The surface this binder covers, on a DinB superfamily protein from the Bacillus cereus group, is built mostly from helices. Leucine, isoleucine and methionine side chains form a greasy stretch, with tyrosines and charged residues alongside. Every structure and outcome here is a computational prediction about the interface, not a measurement.

The target's sequence is: MNFVIDKIDGLNIEFSKIVSMMNYARFTTIQAVEGLTIEELDYLYDDEANSIGMLLYHMVAIEIYYQIHTFKDREPTDTELEHWLPGVELGNLGRQKIKGNSIDYYINTLQEVRSKTIETFQSLLLPWNKV

We start from this 78-residue minibinder: MKELTLEEALELLAKAAGFKESEKLLDGDSSEKSKRYRKIALEIGFEKVIMANAFEMTIEQFEHLNEIEDEIAEIIDQ

Structure prediction before any mutation:
């Protein structure tokens, strides 16, 4: 039994490292994009480009995908991804649908999805840490 | 994790940043608007790569948790 407890402590440490990695990388993204105007977020260097707004929305969509794939051990359904499809596919659909949004919209949406990811990590560990 | 050549790293970053080719990441026009775009796209691309790796590591830790559950089940069956 003591070796099982030691393995659980190791898992808690590894999940904490994973969360720290994700939070650090998010911090650098937010630092890079904070203060961008809608014109800057919508900028396309050519007609096949992805705007910064499209890339931020893409990050939202792929984190939702990972939540389902990793925590529920399945692929998301089309219905579950329907709302985020422009961020998943990008391309012409992304350019048509992802525009005119403020930087606060993208930051808040990113934070909302990330909060769910962190909450799930915390819930995975709580049963082992409670009496 | 395997070491990446510079070329492999550039291709990974270009794809993560939404470029079809690494050339557009490196060889875009020299305007301040284009330079700023590429710098920001690189930062987002780095997070995309880190996020993918973080979730892969999470799956690996679930394999360890399954081993612990199997050990517990074996003890109970004794």
């Amino acid at each position: 039994m003591n070796f099982v407890i030691d393995k659980i402590d190791g898992l808690n440490i590894e999940f904490s490292k994973i969360v720290s990695m994700m939070n650090y990388a998010r911090f650098t993204t937010i630092q890079a994009v904070e203060g961008l105007t809608i014109e800057e977020l919508d900028y396309l260097y050519d007609d096949e480009a992805n705007s910064i707004g499209m890339l931020l929305y893409h990050m939202v969509a792929i984190e939702i995908y990972y939540q389902i794939h990793t925590f529920k051990d399945r692929e998301p359904t089309d219905t579950e991804l329907e709302h985020w499809l422009p961020g998943v596919e990008l391309g012409n659909l992304g350019r048509q649908k992802i525009k005119g949004n403020s930087i606060d919209y993208y930051i808040n949406t990113l934070q909302e999805v990330r909060s769910k990811t962190i909450e799930t990590f915390q819930s995975l560990l709580l049963p082992w840490n409670k009496v | 994790m395997k070491e990446l050549t510079l070329e492999e790293a550039l291709e990974l970053l270009a794809k993560a940043a939404g470029f079809k080719e690494s050339e557009k990441l490196l060889d875009g026009d020299s305007s301040e608007k284009s330079k700023r775009y590429r710098k920001i796209a690189l930062e987002i691309g780095f997070e995309k790569v880190i996020m993918a790796n973080a979730f892969e590591m999470t799956i690996e830790q679930f394999e360890h948790l399954n081993e612990i559950e199997d050990e517990i089940a074996e003890i109970i069956d004794q």

Each mutant is made from, and compared with, the best design so far, called the current lead.

Looking at I44T, the predicted binding verdict is strongly unfavorable. In binder helix 3, I44 nestles against target I52, L55, L56 and M59. With threonine, the binder cannot be placed reliably. A smaller, polar side chain presumably suits this oily patch poorly.

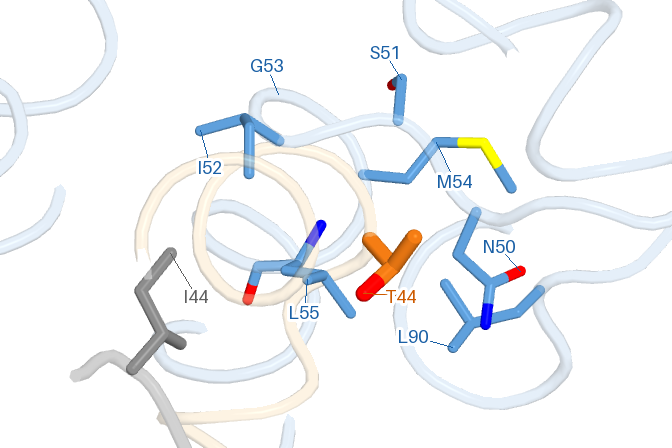
I44T laid onto the earlier pose near target I52, M54 and L55, with the old side chain gray, the new one orange and target residues blue. Throughout, dashed lines are the polar contacts of just the one model drawn; the text goes by what most predictions agree on, which may be fewer bonds.

If I had to sum up the prediction for I40W+E47D+K48H+M57D, it would be much worse. In the lead, binder I40 and M57 cover hydrophobic residues, E47 forms salt bridges with target R26 and R114, and K48 hydrogen-bonds to target H58. The mutant has no dependable docking arrangement, and we cannot single out one mutation.

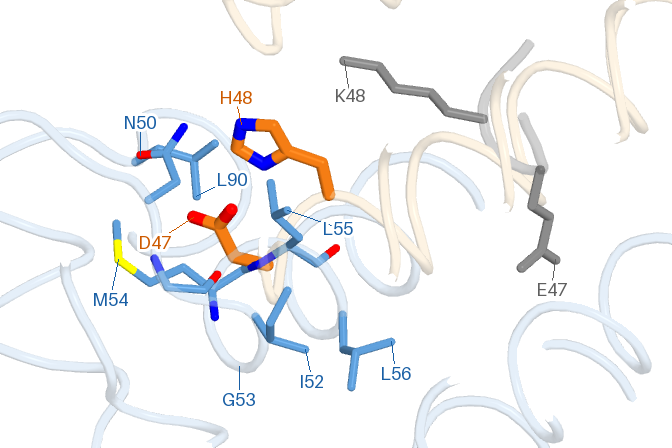
E47D and K48H laid onto the earlier pose, near target I52, L55 and L56.

I44V probably leaves the binder holding the target less tightly, as modelled. Valine keeps target L55 and M59 but no longer reaches I52 or L56, and binder R36 loses its salt bridge to target E40. Valine is still hydrophobic, so reach appears to matter too.

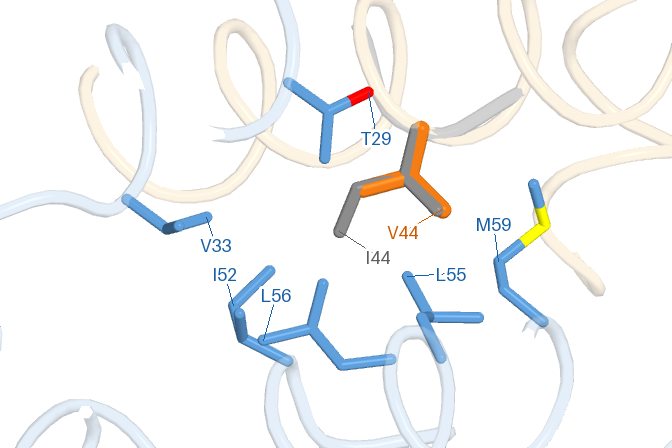
I44V with target I52, L55, L56 and M59.

If the binder carries E43I, it is expected to bind about as strongly. In helix 3, isoleucine keeps glutamate's contact with target A32 and adds T28, while binder I44 loses target I52. The gain and loss may cancel, and the mutation is not kept.

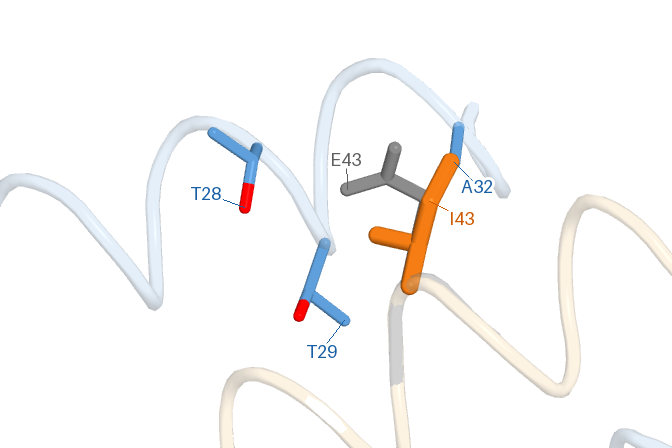
E43I with target T28, T29 and A32.

Predicted binding after K20R+E47A+K48S+A54H is far worse than that of the current lead. No trustworthy placement emerges. Alanine cannot reproduce binder E47's salt bridges, and serine lacks K48's reach toward target H58, M59 and I62. Either loss could matter, as could the changes at binder K20, which pairs with target E48, and A54, which touches target M22.

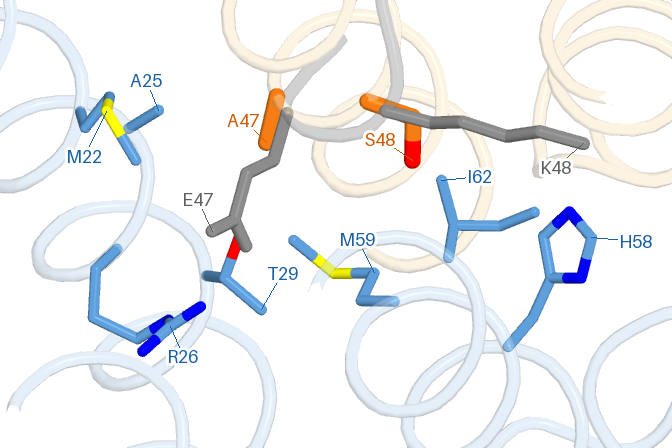
E47A and K48S with target R26, T29, H58 and M59.

For M51A, the computed verdict is strongly unfavorable. Binder M51 extends from helix 3 to target M59, I62, E63 and Y66. Trimming it to a methyl group leaves the whole binding mode uncertain, suggesting that this long, flexible side chain is an anchor.

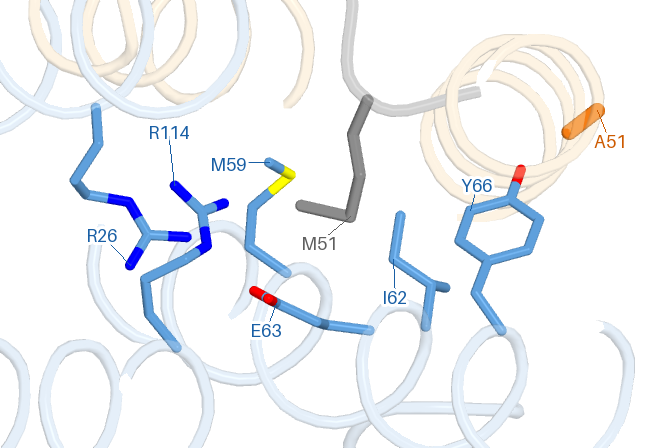
M51A laid onto the earlier pose, with target M59, I62, E63 and Y66.

Summed up briefly, K24R+T58I+Q61E+L65I is predicted to be much worse. The binder docks differently. Its residue 24 leaves target Y45 and D46, residue 58 moves from target T70 and F121 to M21 and M22, and residue 65 from L11 and W128 to T28 and T29. Binder E61 takes over E47's site beside target R26 and R114, so the new carboxylate may compete for those arginines.

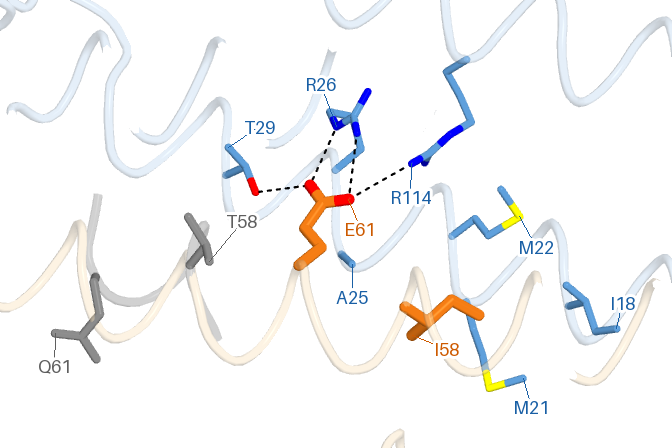
Q61E and T58I with target M21, M22, R26 and R114, the old binder laid onto the new pose.

Q61L probably leaves binding about as tight, according to the prediction. In helix 4, leucine retains glutamine's contacts with target L11, E14 and F15 and adds I18. The extra hydrophobic contact brings no clear benefit, so the starting design remains the lead.

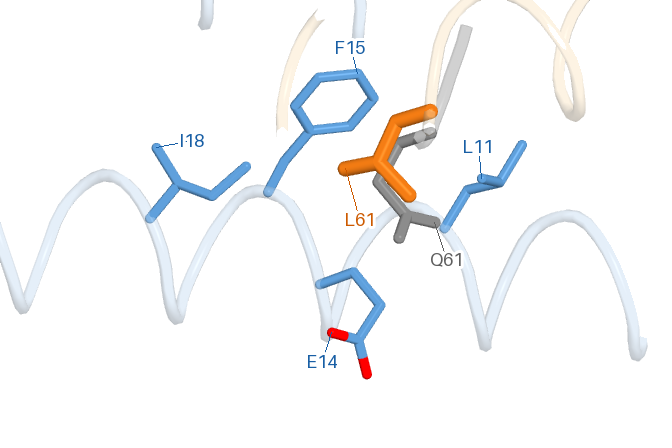
Q61L with target L11, E14, F15 and I18.

If the binder is mutated by F55P, it is predicted to bind much more strongly. At the end of helix 3, F55 touches target M22, E63, Y66, T70, F71 and T117, whereas proline meets only I18. The binder shifts: its A54 reaches target I18 and M21, and its E43 hydrogen-bonds to target T28, although K24 and Y37 give up contacts.

Contacts alone do not explain so large a gain. Proline restricts the backbone and, along with removal of the bulky ring, may let the binder settle differently. This mutant becomes the current lead.

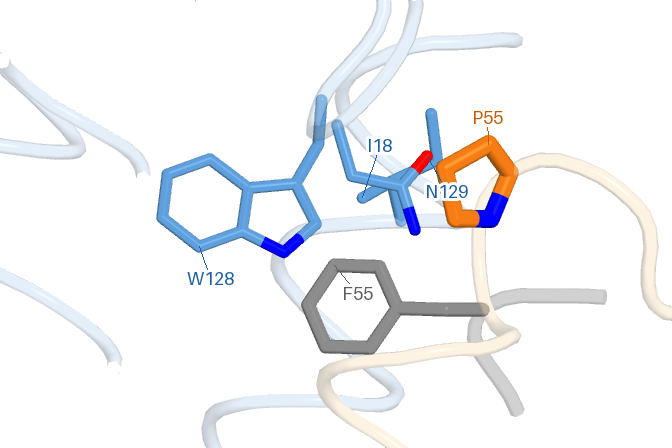
F55P with target I18, W128 and N129, the old binder laid onto the new pose.

Modelled binding after E47K+M51Q+A54F+M57L falls far below the current lead's. Binder K47 keeps only target M59, losing both salt bridges, and Q51 keeps only target E63. Binder F54 finds additional hydrophobic partners, but L57 lets go of target K17 and M21. A positive charge near the target's arginines is a plausible cause, though it is not tested alone.

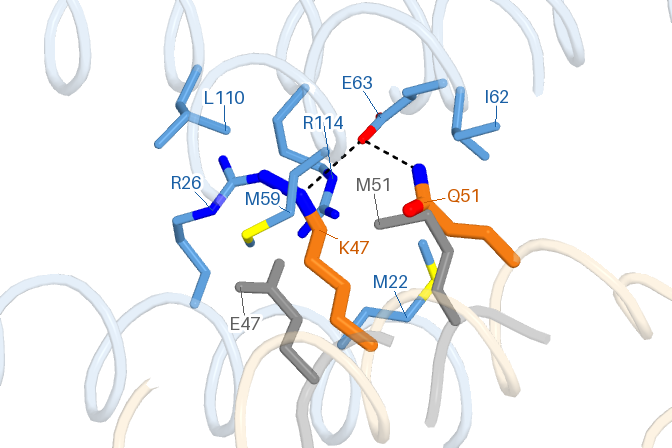
E47K and M51Q with target R26, M59, E63 and R114.

Looking at I44F, the predicted verdict is unfavorable. The ring keeps target L55 and M59 but trades L56 for H58, and neighboring binder I40 slips off target L36. With threonine and valine also faring worse, this site seems to select for isoleucine's shape as well as its hydrophobicity.

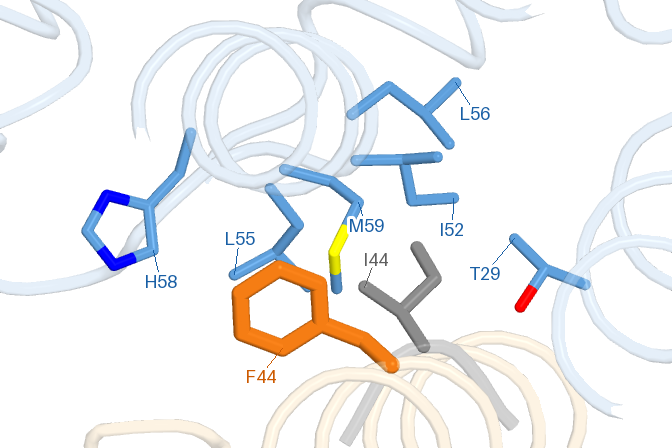
I44F with target L55, L56, H58 and M59.

In a word, the prediction for S34A+E43Q+E47D+E69H is better. Binder E43 already hydrogen-bonds to target T28; Q43 keeps that bond and adds others to T29 and the backbone of A25. An amide can donate hydrogen bonds as well as accept them, which may explain the fit.

The shorter binder D47 retains target R26 and T29 but loses R114, while binder positions 34 and 69 make no lasting contact before or after. No mutation is isolated, and all four pass into the new lead.

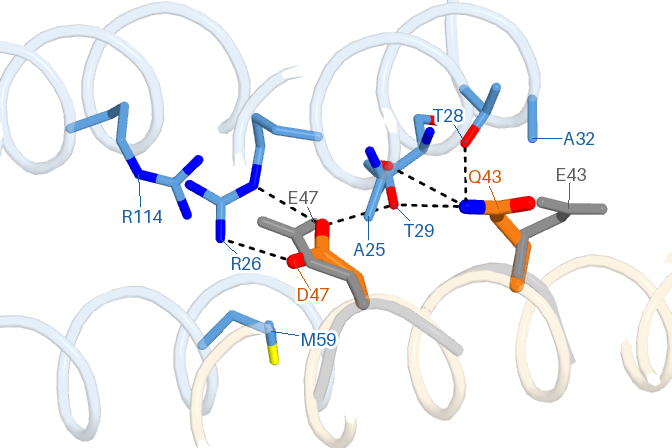
E47D and E43Q with target A25, R26, T28, T29 and R114.

I40Q+D47S+A54F+F62V probably loosens binding, as computed. Binder S47 still hydrogen-bonds to target T29 but lacks the salt bridge to R26. Binder V62 loses target F3 and Y24, and Q43 sheds part of its hydrogen-bond network. New contacts from binder Q40 to the backbone of target A32, and from F54 to target I18, apparently do not compensate.

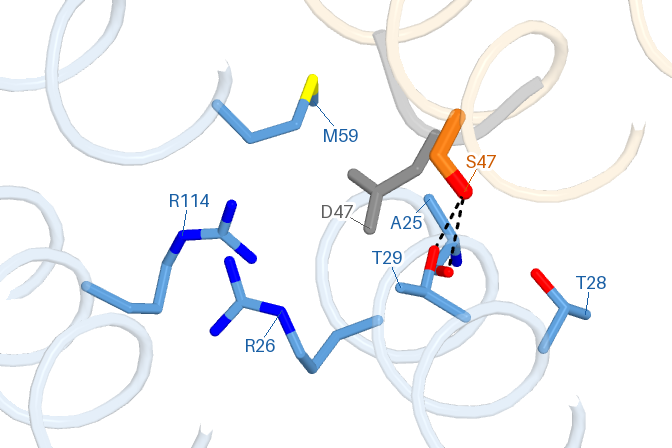
D47S with target A25, R26 and T29.

If the binder carries D47V+I50L+I59V+F62Y, it is expected to bind much less strongly. The pose moves, and binder V47 cannot make aspartate's polar links to target R26 and T29. Binder L50 exchanges target M22 and A25 for I18, V59 only grazes target K17, and Y62 loses target F3 and Y24. Losing the carboxylate may contribute, but the changes are widespread.

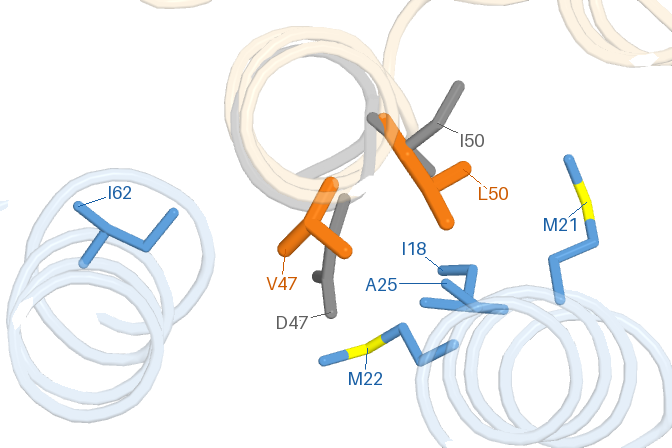
D47V and I50L with target I18, M21, M22 and A25, the old binder laid onto the new pose.

Predicted binding after Y37V+I40L+I44M+K48G is far worse than the current lead's. Binder L40 and M44 still have hydrophobic partners. However, V37 loses target Y43 and the hydrogen bond to the backbone of N50, and G48 loses the bond to target H58. Glycine may also destabilize helix 3, though these effects cannot be separated.

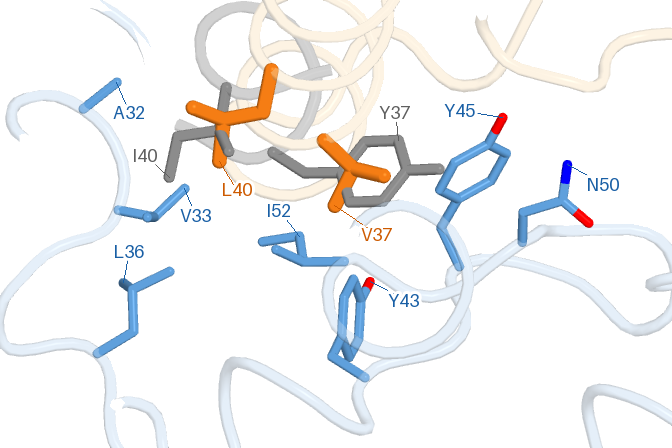
Y37V and I40L with target L36, Y43, Y45, N50 and I52.

For E63D, the computed verdict is neutral. In binder helix 4, E63 only brushes target F3, and the shorter aspartate has no persistent partner. This position seems to contribute little, and the lead is unchanged.

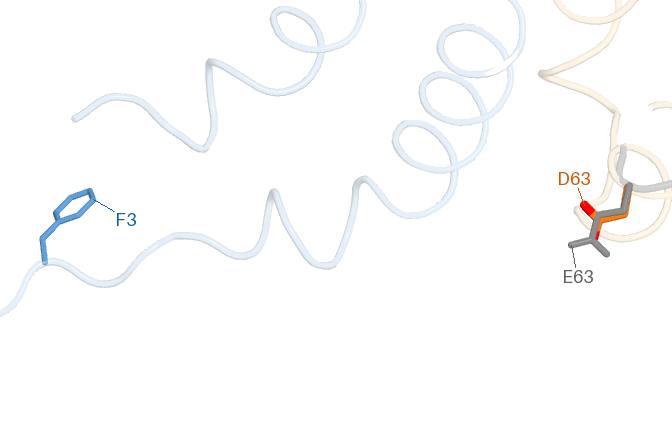
E63D with target F3.

The best design overall is S34A+E43Q+E47D+F55P+E69H, with a confidently modelled interface and far better predicted binding than the start.

Its sequence is: MKELTLEEALELLAKAAGFKESEKLLDGDSSEKAKRYRKIALQIGFDKVIMANAPEMTIEQFEHLNEIHDEIAEIIDQ

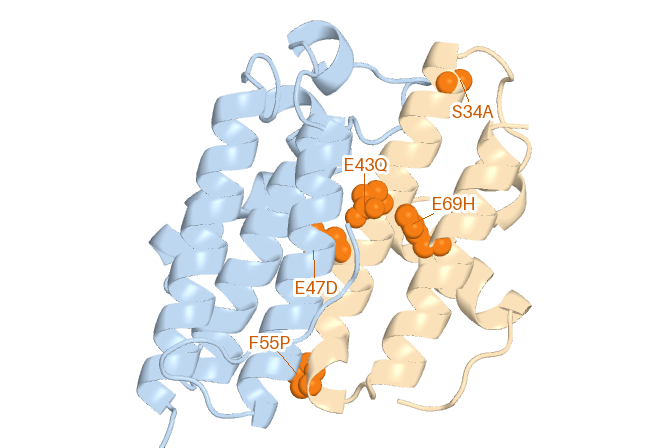
The final complex, with the target pale blue, the binder pale orange and side chains that differ from the start as orange spheres.

What does this target want from a binder? The predictions favor an interface carried by helix 3, with isoleucine at 44 against target L55, L56 and M59, and methionine at 51 reaching target I62 and Y66. Binder I40 and I50 extend this hydrophobic face, and in helix 4, F62 covers target F3, M21 and Y24. Proline at binder position 55 is strongly favored over phenylalanine.

The favored polar arrangement rests on combined mutations, so it is less certain: a carboxylate at 47 for target R26, glutamine at 43 for target T28 and T29, lysine at 48 for target H58, and tyrosine at 37 for the target loop around Y45 and N50.

The predictions argue against shrinking binder residues 44 or 51, or putting a bulky ring at 44. More tentatively, they disfavor removing or reversing the negative charge at 47 and cutting back the side chains at 37, 48 and 62.